Q: What is the starting design, and how does it sit on its target?

A: It is a nanobody against a DUF1918 domain-containing protein from Actinomycetota. Structures and binding effects alike come from computation rather than measurement.

Target: MEIGTRVEVRNNFDHEWARGFEVIEVDMVSEEPAYRVKRTADGRPLPVWFTEDSIREERRGRGMWWV

Starting nanobody: QVQLQESGGGLVQAGGSLRLSCAVSGIAVIGSDMYWYRQAPGKQRELVAIILPGGLIFYADSAKGRFTISRDNTKNTVYLQMDNLKPEDTAVYYCNAYGAKIDYWGQGTQVTVSS

Numbering is sequential along each chain, not an antibody scheme. The binder's Asp33 and Asp103 form salt bridges with target Arg39 and Arg44, respectively. Its Tyr35, Leu47 and Ile50 gather around target Pro47, while CDR2 reaches target Asn12, Phe13, Val48 and Phe50.

Q: The binder's Tyr98, in CDR3, rests against target Arg44. What does Tyr98Arg do?

A: Predicted binding is reduced, and the candidate has no reliable placement on the target. It probably misses the flat ring, and it puts positive charge beside an arginine.

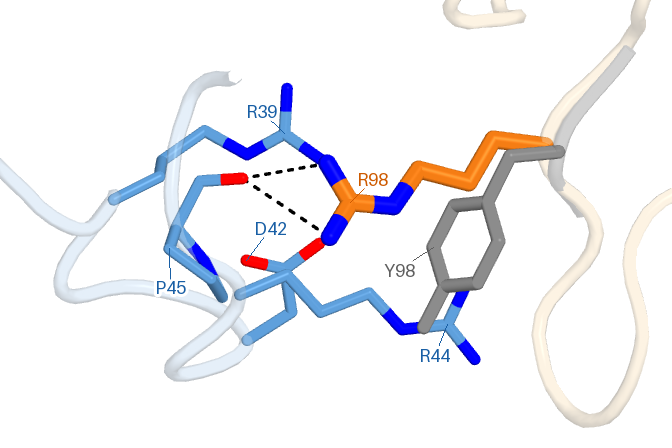
Tyr98Arg near target Arg39, Asp42 and Arg44, with the old side chain gray, the new one orange and target residues blue. In every panel, a dashed line is a polar contact in that particular model; only those that persist from model to model count as bonds in the text.

Q: Phe58, in CDR2, lies against target Val48 and Phe50. What about Phe58Leu?

A: Predicted binding is essentially unchanged, so the starting design remains the incumbent. Leucine keeps target Phe50 and trades Val48 for Asn11, suggesting that a ring is optional here.

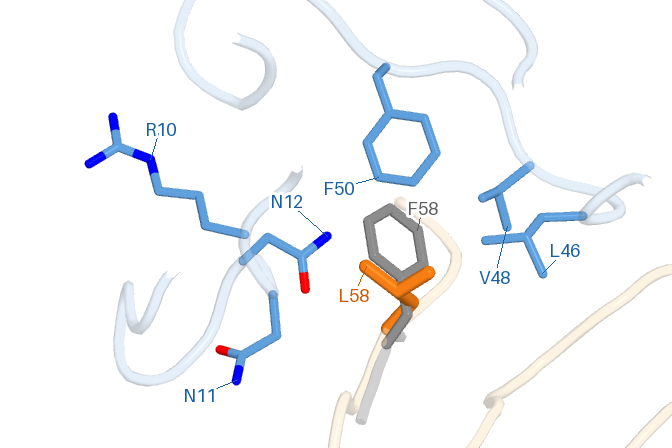
Phe58Leu with target Asn11, Val48 and Phe50.

Q: Tyr59, also in CDR2, has a backbone hydrogen bond with target Asn12 and touches Phe13. And Tyr59Asn?

A: The modelled interaction stays about the same, and the swap is not kept. The hydrogen bond survives while the Phe13 contact goes, so the ring seems to offer little net benefit.

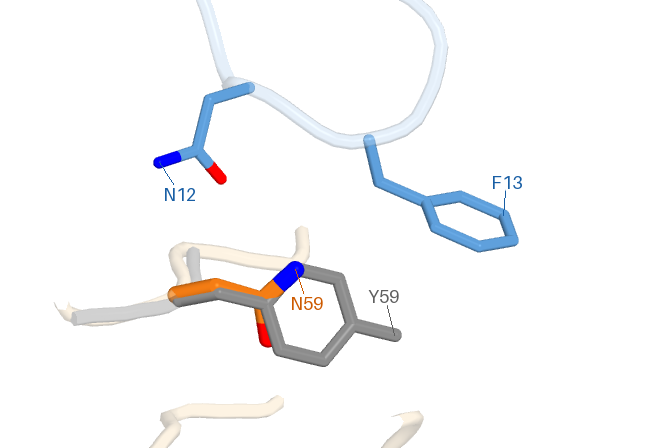
Tyr59Asn with target Asn12 and Phe13.

Q: What if Tyr98Gln replaces the ring lying against target Arg44?

A: This is a poorer predicted binder, with no dependable docking position. Glutamine is neutral, so repulsion cannot explain both swaps here; losing the ring is the likelier common cause.

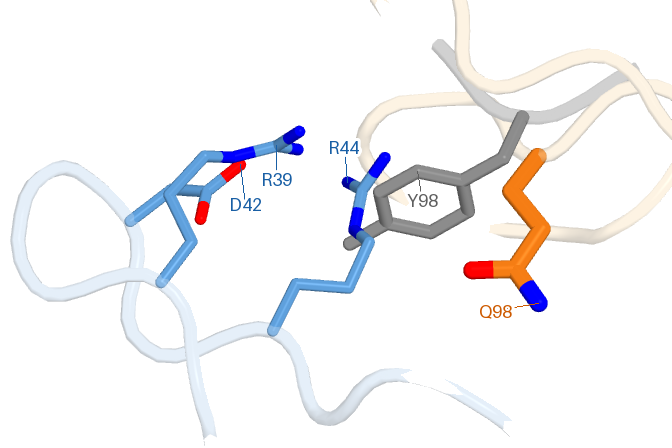
Tyr98Gln near target Arg39, Asp42 and Arg44.

Q: Phe58 touches target Val48 and Phe50, while Lys101 in CDR3 has no lasting contact. How does Phe58Ile+Lys101Leu fare?

A: Predicted affinity rises, and it becomes the incumbent. Ile58 keeps both contacts, Leu101 grazes target Asp42, and the binder's Leu52 now meets target Leu46. Closer hydrophobic packing may help, as may one less positive charge near the target's arginines, but neither swap can be credited alone.

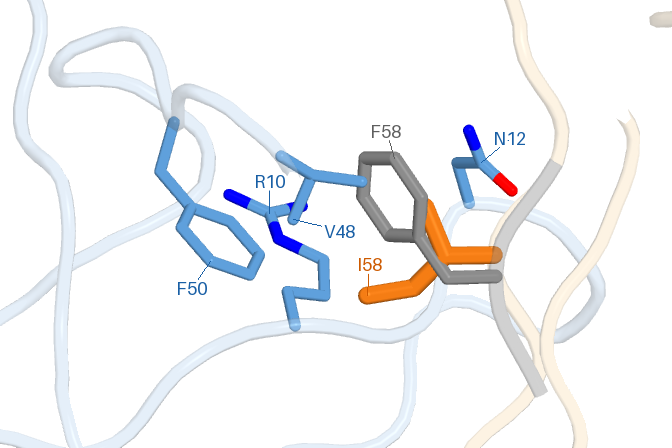
Phe58Ile with target Asn12, Val48 and Phe50.

Q: What does Tyr98Trp make of the contact with target Arg44?

A: The calculation disfavors it. Tryptophan still lies against Arg44, consistent with a ring helping to hold the arrangement. The contacts don't explain the decline, though tyrosine's size or hydroxyl may suit the site better.

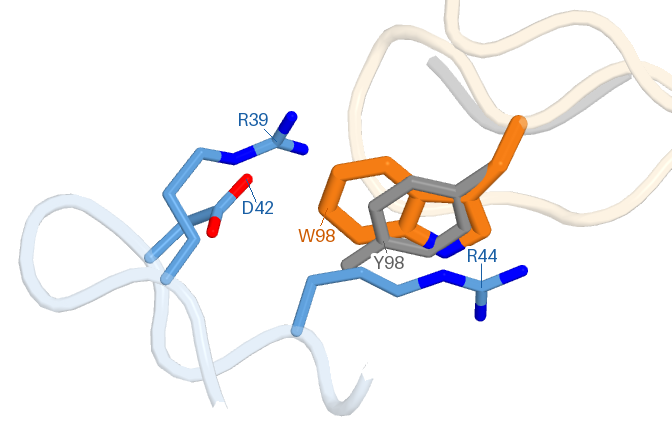
Tyr98Trp near target Arg39, Asp42 and Arg44.

Q: Tyr59 still bonds with target Asn12 and touches Phe13. What does Tyr59Asn do in the present incumbent?

A: The modelled interaction gets much stronger, making this the new incumbent. Asn59 keeps only the backbone bond. Elsewhere, the binder's Leu47 reaches target Val48 and its Gly55 gains a backbone hydrogen bond with target Asn11, while its Leu52 leaves target Leu46. The smaller residue may let CDR2 settle differently. Since the same swap is neutral in the starting design, its value appears to depend on the accompanying changes.

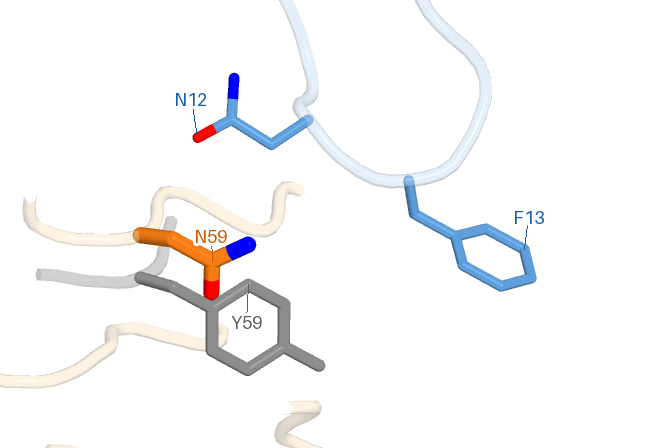
Tyr59Asn with target Asn12 and Phe13.

Q: Ile58 sits against target Val48 and Phe50. What about Ile58Leu?

A: Predicted binding hardly moves, and isoleucine stays. Leucine touches only Phe50, and the binder's Ile57 loses a backbone hydrogen bond with target Asn11. Again, this position seems to accept different hydrophobic shapes.

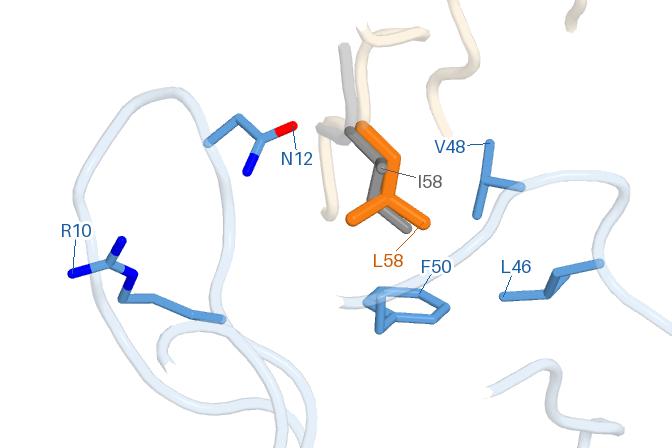
Ile58Leu with target Asn12, Val48 and Phe50.

Q: Ile57, in CDR2, has backbone hydrogen bonds with target Asn11 and Asn12 and leans on Phe13. And Ile57Glu?

A: Predicted affinity falls. All those contacts persist, and the binder's Leu52 even regains target Leu46, so contacts alone don't explain it. Glutamate may be a poor partner for the Phe13 ring, and it lacks isoleucine's branch near the backbone, which favors an extended chain.

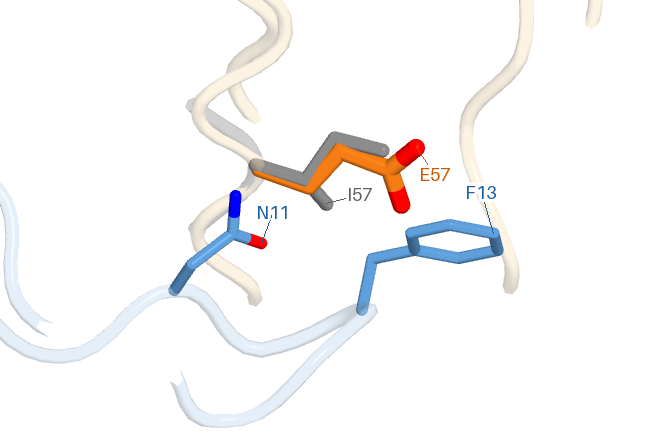
Ile57Glu with target Asn11 and Phe13.

Q: In CDR1, Asp33 pairs with target Arg39, while Tyr35 hydrogen-bonds to target Arg44 and rests on Pro47. What comes of Asp33Glu+Tyr35Gln?

A: It is a far poorer predicted binder, and its position on the target becomes uncertain. A longer acid could misplace the salt bridge, and glutamine offers proline no ring to rest against. Either swap, or both, could be responsible.

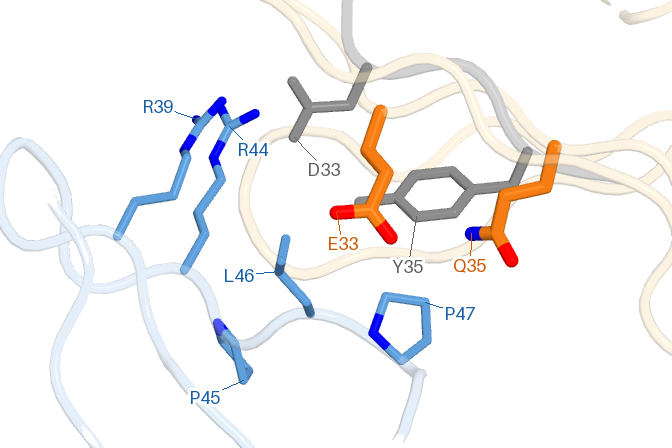
Asp33Glu+Tyr35Gln near target Arg39, Arg44 and Pro47.

Q: Leu56, in CDR2, nestles among target Val9, Asn11, Ala18 and Phe21. What happens with Leu56Tyr?

A: Predicted binding is sharply reduced, with no trustworthy arrangement of the complex. This mostly hydrophobic niche probably cannot accommodate a longer, rigid side chain with a polar tip.

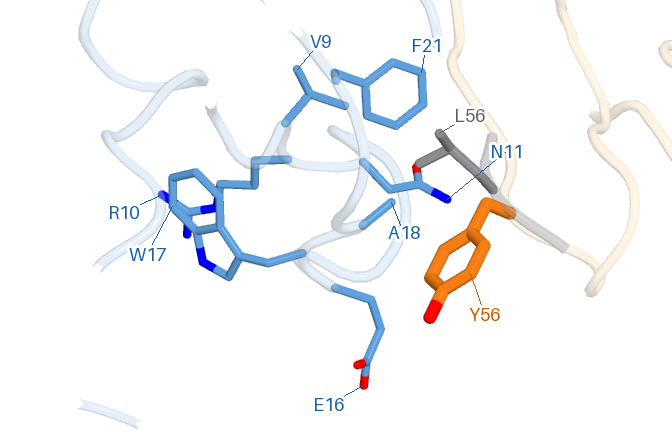
Leu56Tyr near target Val9, Asn11, Ala18 and Phe21.

Q: Gly55, in CDR2, has just its backbone hydrogen bond with target Asn11. What does Gly55Arg do?

A: The calculation favors it, and it takes over as incumbent. Arginine keeps the bond and reaches target Phe13, plausibly laying its flat, charged end against the ring. The binder's Leu52 regains target Leu46 and its Asn59 nestles against target Asn12, although its Leu56 loses target Val9.

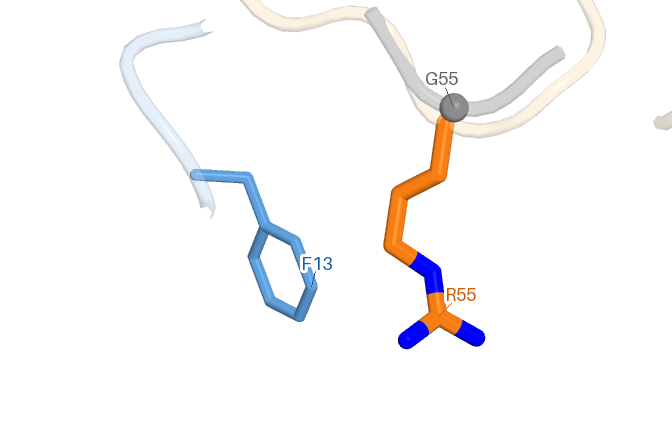
Gly55Arg with target Phe13.

Q: Asn59 bonds with and touches target Asn12, while Gly99 in CDR3 makes no regular contact. How about Asn59Tyr+Gly99Leu?

A: Predicted affinity falls steeply. Tyr59 keeps the Asn12 contacts and adds target Phe13, Leu99 finds no steady partner, and the binder's Leu52 loses target Leu46. Restoring tyrosine may undo the earlier gain, but replacing glycine could also strain CDR3.

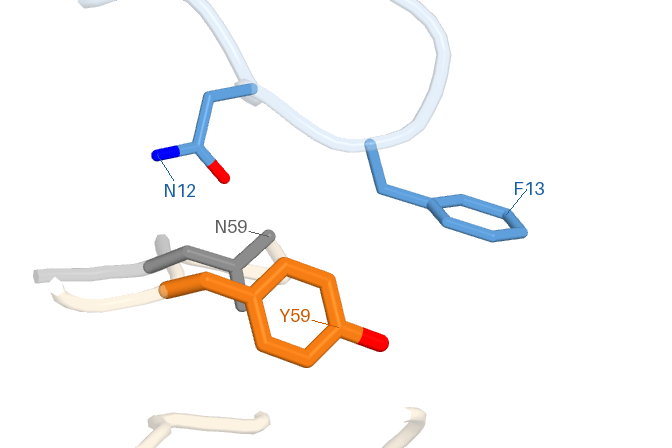
Asn59Tyr with target Asn12 and Phe13.

Q: In CDR2, Leu52 meets target Leu46, and Arg55 bonds with target Asn11 and touches Phe13. What about Leu52Phe+Arg55Lys?

A: The modelled interaction gets weaker. Phe52 still meets Leu46, and Lys55 keeps the backbone bond but misses Phe13. The binder's Ile50 also loses target Val48. Lysine's lack of a flat end or the added bulk at 52 could be the cause; this candidate cannot separate them.

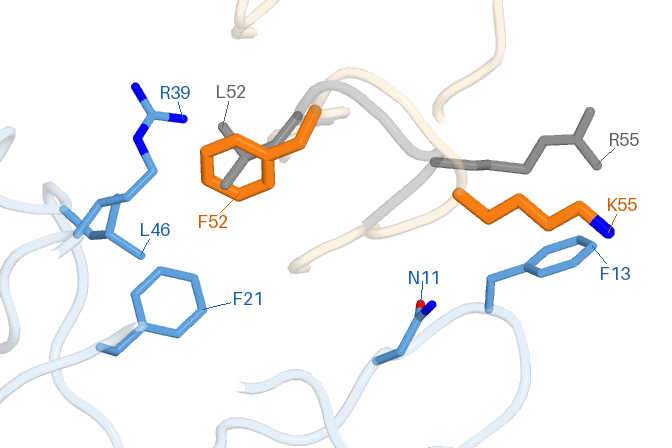
Leu52Phe+Arg55Lys with target Asn11, Phe13 and Leu46.

Q: Ile57 has its backbone bonds with target Asn11 and Asn12 and its contact with Phe13. What does Ile57Leu do?

A: It is strongly disfavored by the calculation. Leucine keeps the Asn12 bond and Phe13 contact but loses the Asn11 bond, and the binder's Asn59 no longer packs against target Asn12. Like glutamate, leucine lacks a branch next to the backbone, so shape seems to matter beyond hydrophobicity.

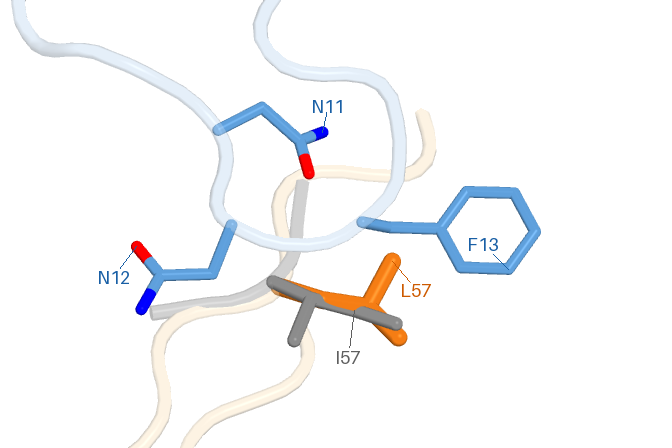
Ile57Leu with target Asn11, Asn12 and Phe13.

Q: Asn59 engages target Asn12, and Ile102 in CDR3 has no stable contact. How does Asn59Tyr+Ile102Arg fare?

A: Predicted binding is greatly reduced. Tyr59 keeps the Asn12 contacts and Arg102 gains no steady partner, but the binder's Arg55 and Ile57 both lose their backbone bonds with target Asn11. Tyrosine may be unsettling CDR2, which fits the other pair containing it, though Arg102 could contribute too.

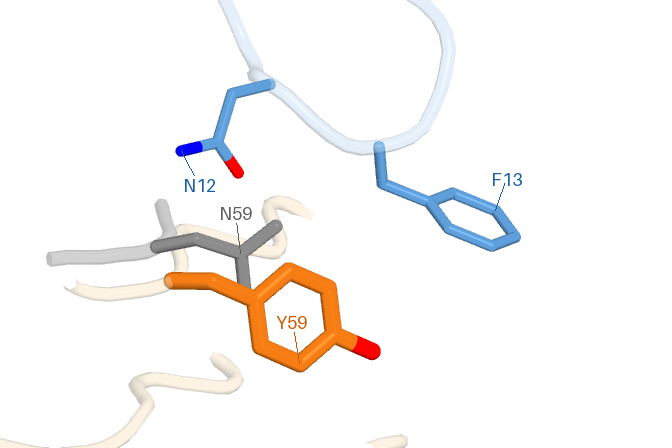
Asn59Tyr with target Asn12 and Phe13.

Q: Arg55 bonds with target Asn11 and lies against Phe13. And Arg55Tyr?

A: The modelled interaction gets much weaker. The backbone bond remains, but the Phe13 contact disappears, as does the packing of the binder's Asn59 against target Asn12. Of the residues tried at 55, only arginine touches Phe13, perhaps because it combines flexible reach with a flat end.

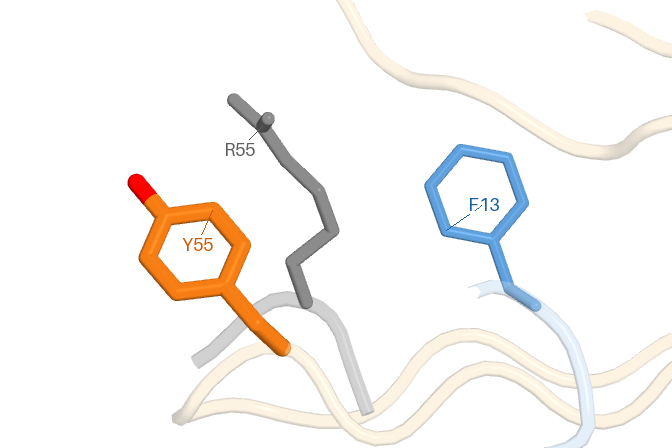
Arg55Tyr with target Phe13.

Q: Asp33 forms the salt bridge with target Arg39. What does Asp33His do?

A: Predicted affinity drops sharply, and the candidate finds no convincing position on the target. Histidine is bulkier and lacks the negative charge, so the likely cause is loss of a closely fitted salt bridge.

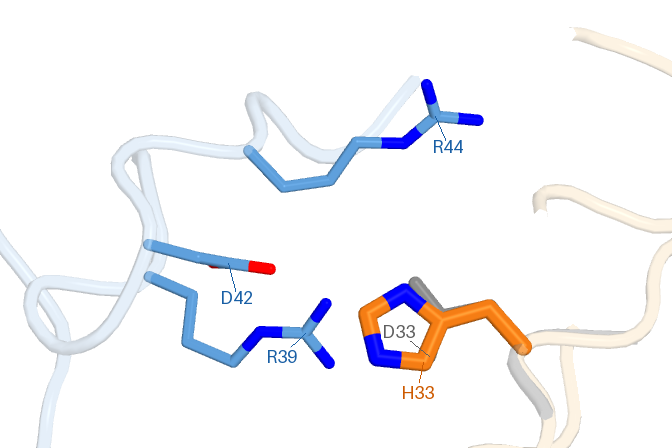
Asp33His, laid onto the earlier design's pose, near target Arg39, Asp42 and Arg44.

Q: Which design is best overall?

A: The one carrying Gly55Arg+Phe58Ile+Tyr59Asn+Lys101Leu. It is a far better predicted binder than the starting design, and its interface is modelled with confidence.

Final nanobody: QVQLQESGGGLVQAGGSLRLSCAVSGIAVIGSDMYWYRQAPGKQRELVAIILPGRLIINADSAKGRFTISRDNTKNTVYLQMDNLKPEDTAVYYCNAYGALIDYWGQGTQVTVSS

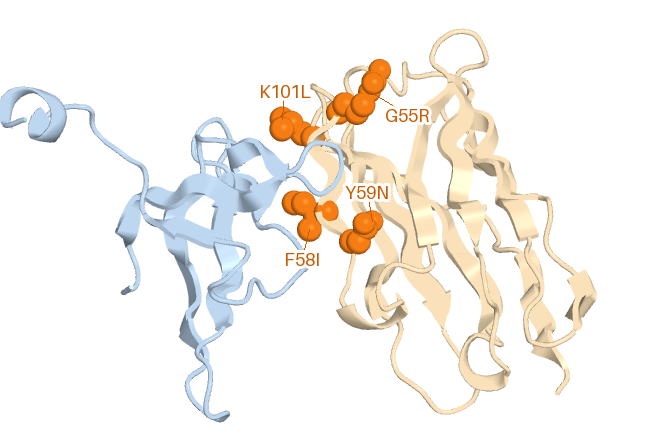
The final complex, with the target pale blue, the binder pale orange and side chains that differ from the start as orange spheres.

Q: What does this target want from a binder?

A: The predictions favor acids facing its arginines, with Asp33 at target Arg39 and Asp103 at target Arg44, and specifically tyrosine at binder position 98. The binder's Tyr35, Tyr37, Leu47 and Ile50 cover target Pro47, and its Leu52 meets target Leu46, though none of these, nor Asp103, is swapped alone.

CDR2 carries the rest, through backbone hydrogen bonds with target Asn11 and Asn12. There the predictions favor Arg55 reaching target Phe13, a compact Leu56 beside target Ala18 and Phe21, a branched Ile57 and, in this background, the small Asn59. Binder position 58 accepts several hydrophobic side chains against target Phe50.

They argue against tyrosine at binder positions 55 or 56, restoring it at 59, and replacing Asp33, Ile57 or Tyr98. Even a swap as conservative as isoleucine to leucine can greatly weaken predicted binding where the backbone makes the bonds.